# Designing a minibinder against a Prevotella toxin

The target is a toxin from Prevotella, possibly a single domain of it.

Target sequence: MNKDVLEHIEDTVRDIMPLDARILLFGSRARGDARPDSDWDILIILNKNKRTVQDINDYACPLMELGYSIGEEINPIVYTKTEWDNRRFTSLHEFVEREAIEICH

Starting minibinder: SLLRRYQRAREALKRALRRRRDAHRRAAASSGGPSSSEKEAIASALEEVEAKLAVFQRLYEALGGGDDNPLISWAKRLSRRVRAQ

Predicted complex (target, then binder):
């Protein structure tokens, strides 16, 4: 795993994320089979019922900005806990449950 | 299919964003500041981002998407920020 990029992501998460949110790295960067040009897939699960546009601006956009500034492709996805629980039978949910690495903050 | 066109438009937007970033980095690395050619390349790259964003947003909306797409939201904010400078 690229420690410099992961440290940048961790710093941003620490700066901006609610303490009760779950932040998960998944995909090839979490599995350990990433190529150098592989994306950084980040799932953000907010402890609330309803997602708003402000949540995208507050929690996803700063990670997009980070990726742009450091030359990495960072792909945030924002769900509420309610939305994530409603998706528990999807392929994405299965992949995250199997391979995701939680980013502590 | 609509989904395949969406995916291609998404990748085109991401590629345009990378091109803009690279043009901006090359200009920032120039001794004595960016040349007029480098300034023009940065401006052209932003126009390309805006064109690809418009296409991607229309396809996302056609698939039933709203204002919840992080790439669309961020790219719009980038364009507004650069235009305001």
């Amino acid at each position: 795993m690229n420690k410099d990029v992961l440290e940048h992501i961790e710093d941003t998460v620490r700066d901006i994320m609610p303490l009760d949110a779950r932040i998960l790295l998944f995909g090839s960067r979490a599995r350990g089979d990433a190529r150098p040009d592989s994306d950084w897939d980040i799932l953000i699960i907010l402890n609330k019922n309803k997602r708003t546009v402000q949540d995208i601006n507050d929690y996803a956009c700063p990670l997009m900005e980070l990726g742009y500034s450091i030359g990495e492709e960072i792909n945030p996805i924002v769900y509420t806990k309610t939305e994530w629980d409603n998706r528990r039978f999807t392929s994405l949910h299965e992949f995250v449950e199997r391979e995701a690495i939680e980013i502590c903050h | 299919s609509l989904l395949r066109r969406y995916q291609r438009a998404r990748e085109a937007l991401k590629r345009a964003l990378r091109r803009r970033r690279d043009a901006h980095r090359r200009a920032a690395a120039s001794s004595g500041g960016p040349s007029s050619s480098e300034k023009e390349a940065i401006a052209s790259a932003l126009e390309e981002v805006e064109a690809k964003l418009a296409v991607f947003q229309r396809l996302y909306e056609a698939l039933g998407g709203g204002d919840d797409n992080p790439l669309i939201s961020w790219a719009k904010r980038l364009s507004r920020r650069v235009r305001a400078q």

All structures and binding outcomes here are computed predictions, and none has been tested by experiment.

Step 1. Predicted affinity after the binder edits L17N and R81M stands far below that of the parent sequence, here the starting design. L17 packs against target Y68, and R81 forms a salt bridge with target E65. The variant cannot be placed reliably on the target. Losing either a hydrophobic contact or a charge pair could explain this.

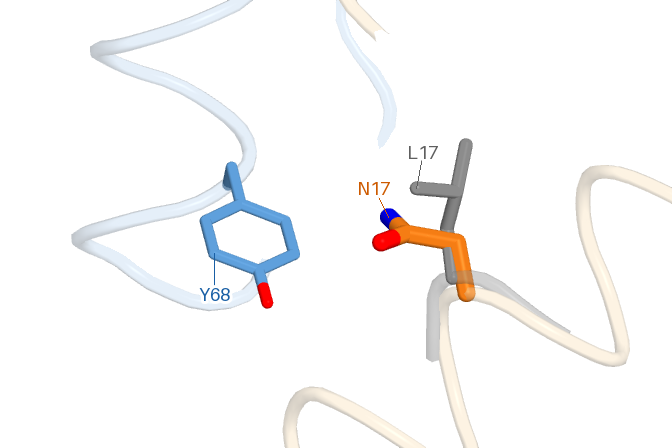
L17N beside target Y68, with the variant laid onto the parent's pose, the old side chain gray, the new one orange and target residues blue. In every panel, a dashed line is a polar contact in that particular model; the text counts only contacts that most of the models share.

Step 2. The effect of D68I on predicted binding is a large reduction. Binder D68, in a loop, lies against target R51 and forms a salt bridge with it. Isoleucine cannot pair with a charge, which may be why no dependable pose emerges.

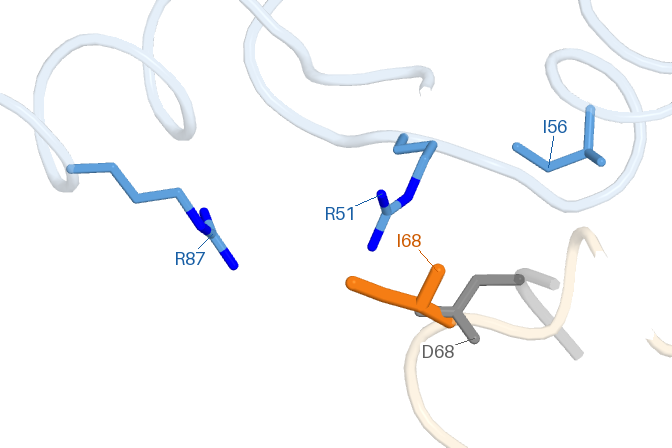
D68I with target R51, I56 and R87.

Step 3. We expect P70H to weaken binding greatly. Binder P70, in helix 3, nestles against target I56, A60 and P76. With histidine, the binding geometry becomes uncertain. This nonpolar patch probably suits the compact proline ring better than a larger, polar one.

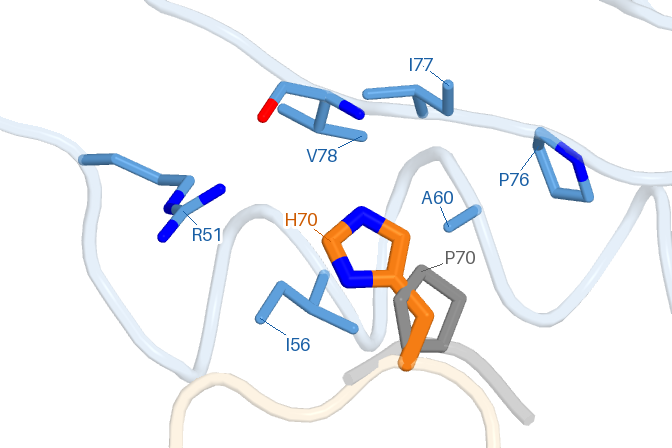
P70H among target I56, A60 and P76.

Step 4. With R10H and K14Y, computed affinity falls far short of the parent sequence. Binder R10 only grazes target N75, whereas K14 forms a salt bridge with target D39. The variant has no reliable pose. Losing the lysine's charge is a plausible cause, but the edits are not separated.

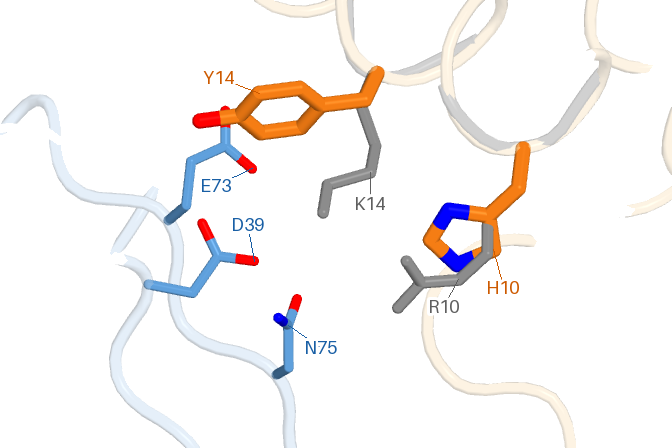
R10H and K14Y near target D39, E73 and N75, laid onto the parent's pose.

Step 5. The joint effect of P70D and R81Y is a steep drop in predicted binding. The edits put a charge where binder P70 meets the nonpolar patch, and remove the charge that pairs with target E65. Either could account for the lack of a convincing pose.

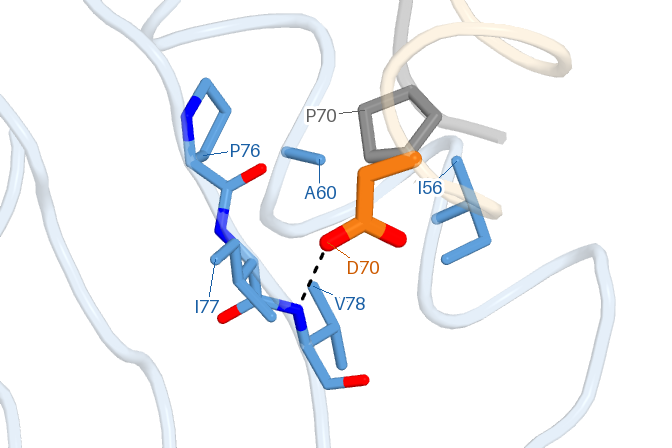
P70D near target I56, A60 and P76.

Step 6. R21I is expected to leave binding much weaker. Isoleucine packs on target Y68 as arginine does, but the surroundings shift. Binder R18 and R25 gain contacts with that tyrosine, while hydrogen bonds disappear between binder R20 and target Y68, and between binder W74 and target E65. Keeping the local packing seems insufficient to preserve the wider interface.

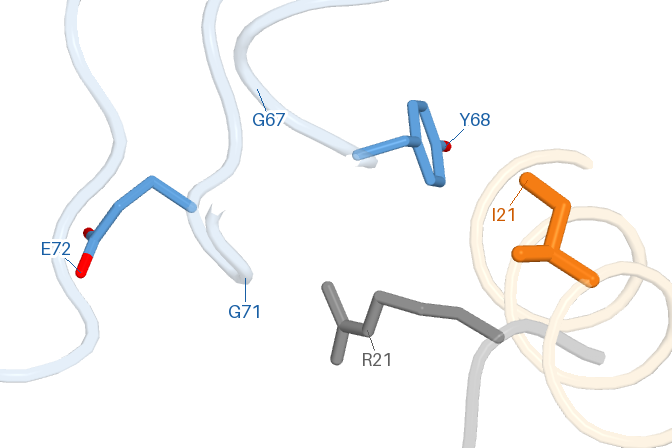
R21I beside target G67, Y68, G71 and E72.

Step 7. Modelled affinity after S73Q stands above that of the parent sequence. Binder S73, in helix 3, scarcely reaches target I56, N57 and C61. Glutamine packs against target V53 and I56, so its extra length probably fills space that serine leaves open. S73Q is carried forward into the new parent sequence.

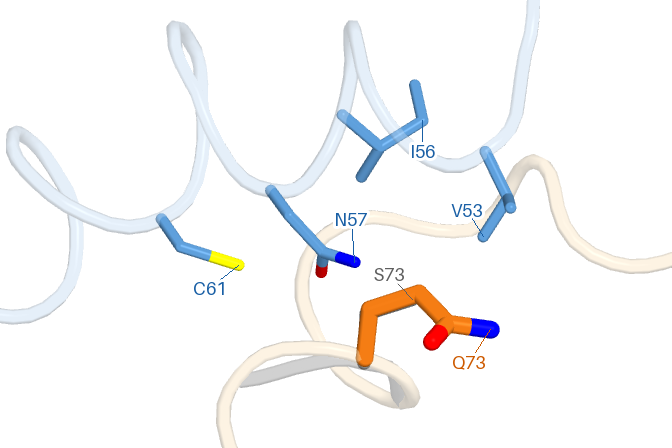
S73Q with target V53, I56, N57 and C61.

Step 8. Judged against this parent, L17M and L71M bring a large reduction in predicted binding. Binder L17, now only brushing target Y68, gives way to a methionine with no lasting contact. At binder position 71, firm packing on target M64 fades to a light touch. Helix 1 contacts rearrange, and binder P70 loses target P76. Leucine's branched shape may matter, though neither edit is isolated.

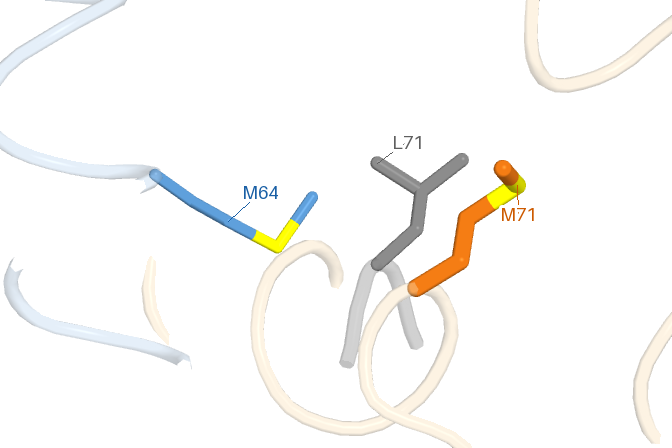
L71M beside target M64.

Step 9. We expect D68Y and P70A to weaken binding sharply. The binder adopts a different pose. Its new tyrosine has no stable partner to replace target R51, and its alanine merely grazes target F95, with the packing on target I56, A60 and P76 gone. Removing both contacts plausibly leaves too little to hold the original orientation.

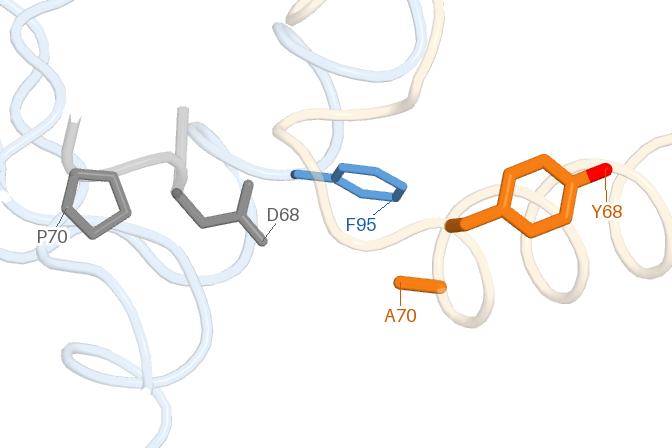
D68Y and P70A, with the old binder laid onto the new pose and target F95 drawn.

Step 10. After R21K and D68E, predicted affinity lies far below that of the parent sequence. Binder R21 now hydrogen-bonds through its backbone to target Y68 and packs on target Y68 and G71. Lysine packs on the tyrosine and bonds to its backbone, but loses G71. Glutamate still lies against target R51, without the salt bridge, and binder R25 loses its bond to the target S69 backbone. Both edits conserve charge, so geometry appears to matter at one or both positions.

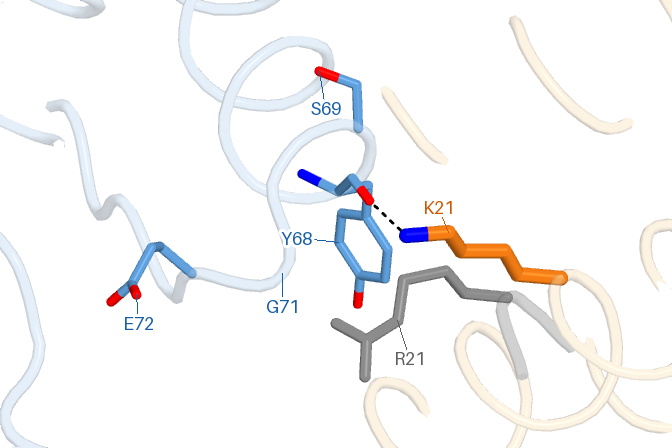
R21K with target Y68, S69, G71 and E72.

Step 11. The effect of G33S on computed binding is about neutral. Neither glycine nor serine in this binder loop makes sustained contact with the target, which fits the result. The parent sequence keeps G33.

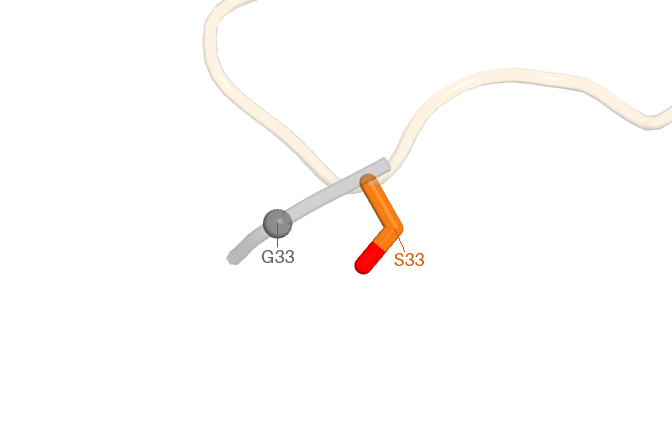
G33S, with no target residue close enough to be drawn.

Step 12. R20L and H24Q together are expected to strengthen binding. Binder R20 gives up its hydrogen bond to target Y68, which leucine only brushes. Glutamine supplies a hydrogen bond to that tyrosine, where binder H24 has no steady contact. Binder R21 also gains bonds to the backbone of target Y68 and S69, while binder R25 loses target S69 and binder R77 loses target C61. The rearranged network may explain the gain, but neither edit can take the credit alone. Both enter the parent sequence.

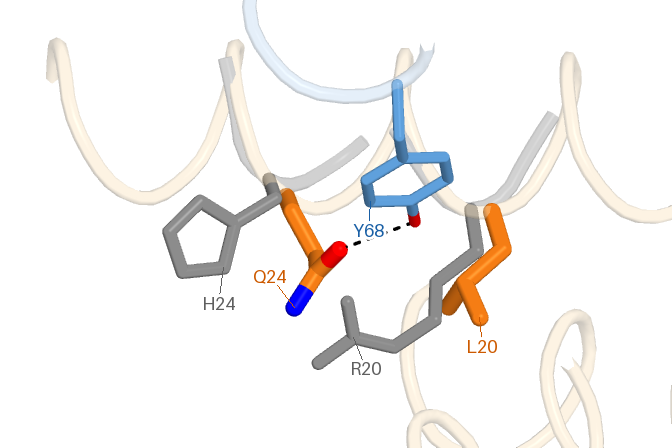
R20L and H24Q around target Y68.

Step 13. With L20I and R21I, modelled affinity drops far below that of the parent sequence. Binder position 20 loses its faint touch on target Y68. I21 retains packing on that tyrosine, but none of arginine's hydrogen bonds or its contact with target G71. Despite some new contacts nearby, binder Q24 and L78 lose target Y68, and binder K14 loses its salt bridge to target D39. Step 6 suggests that R21I could suffice to cause the decline.

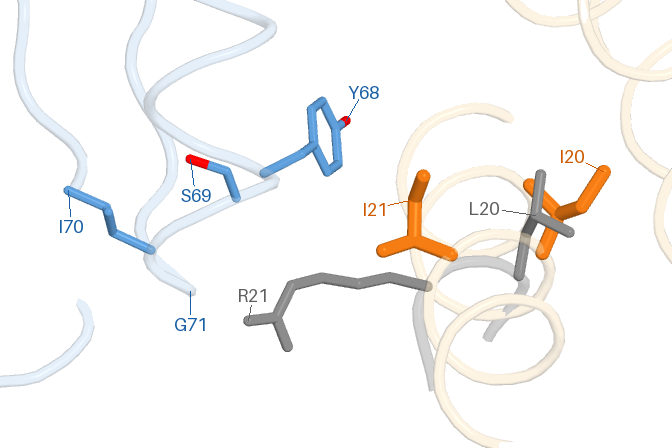
L20I and R21I near target Y68, S69, I70 and G71.

Step 14. The predicted effect of R10A is essentially neutral. Alanine gives up only a marginal contact with target N75, so binder R10 appears dispensable. This points toward K14Y as the problem in step 4, although histidine at position 10 could do harm of its own. R10A is not carried forward.

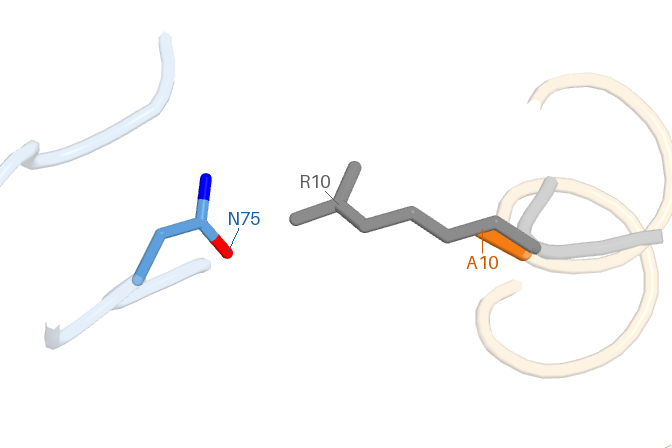
R10A near target N75.

Step 15. We expect P70L to weaken binding greatly. Leucine keeps proline's contacts with target I56, A60 and P76 and adds target C61 and M64, while binder Q24 gains packing on target Y68. However, binder K14 loses its bonds to target D39 and N75, and binder R21 loses its bond to the target Y68 backbone. More nonpolar contact need not mean a better fit. Together with the earlier replacements, this suggests that proline's particular shape and rigidity help seat the binder.

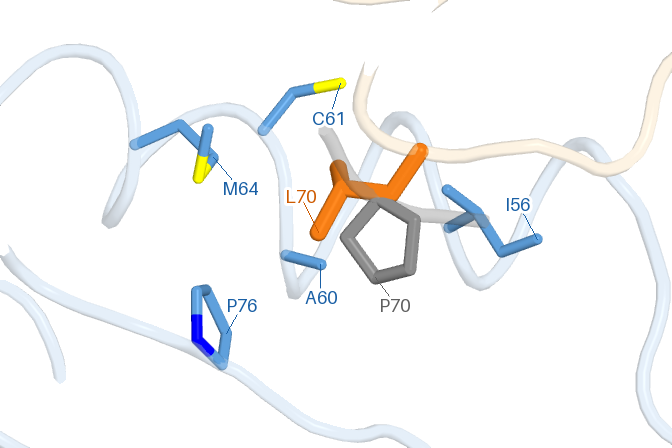
P70L among target I56, A60, C61, M64 and P76.

Step 16. Predicted affinity after R81E stands below that of the parent sequence. The salt bridge to target E65 is replaced by two negative charges close together, and binder R21 loses its bond to the target S69 backbone. Lost attraction and added repulsion are the likely causes. The parent sequence keeps R81.

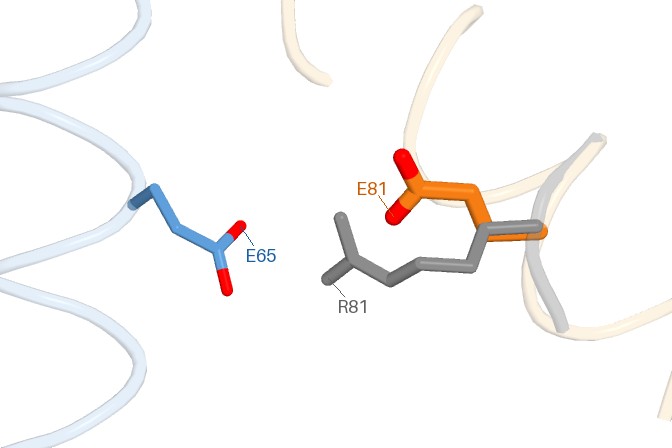
R81E beside target E65.

The best design is the parent sequence from step 12, carrying R20L, H24Q and S73Q. Its interface is modelled with confidence, and its predicted binding is far better than that of the starting design.

Final sequence: SLLRRYQRAREALKRALRRLRDAQRRAAASSGGPSSSEKEAIASALEEVEAKLAVFQRLYEALGGGDDNPLIQWAKRLSRRVRAQ

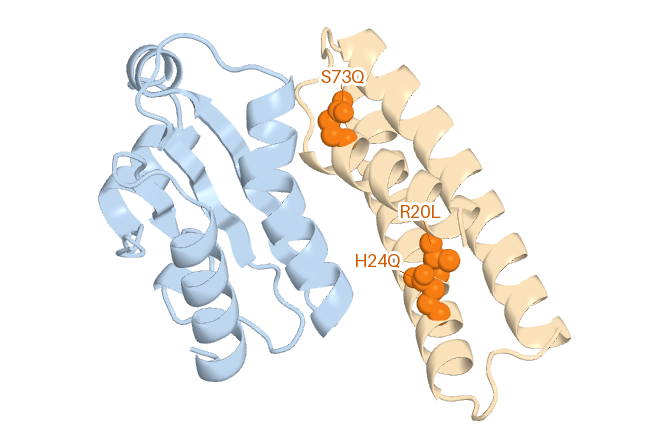
The final complex, with the target pale blue, the binder pale orange and side chains that differ from the start as orange spheres.

For this target, the predictions favor a closely fitted core on binder helix 3. That means proline at 70 against target I56, A60 and P76, leucine at 71 against target M64, and the longer reach of glutamine at 73 toward target V53 and I56. Binder W74 spans target C61, M64, E65 and Y68, and binder L78 also packs on that tyrosine, though neither is tested by an edit. On helix 1, the predictions favor arginine at 21 for packing and hydrogen bonding around target Y68, supported by the L20 and Q24 pair.

Around this core, the modelled interface relies on complementary charges: binder K14 with target D39 and E73, binder R18 with target E73, binder D68 with target R51, and binder R81 with target E65. The predictions argue against replacing binder P70 or R21, removing these charge pairs, placing an acid opposite target E65, or assuming that similar side chains are interchangeable. Binder positions 10 and 33 tolerate the small residues tried there, with no predicted gain.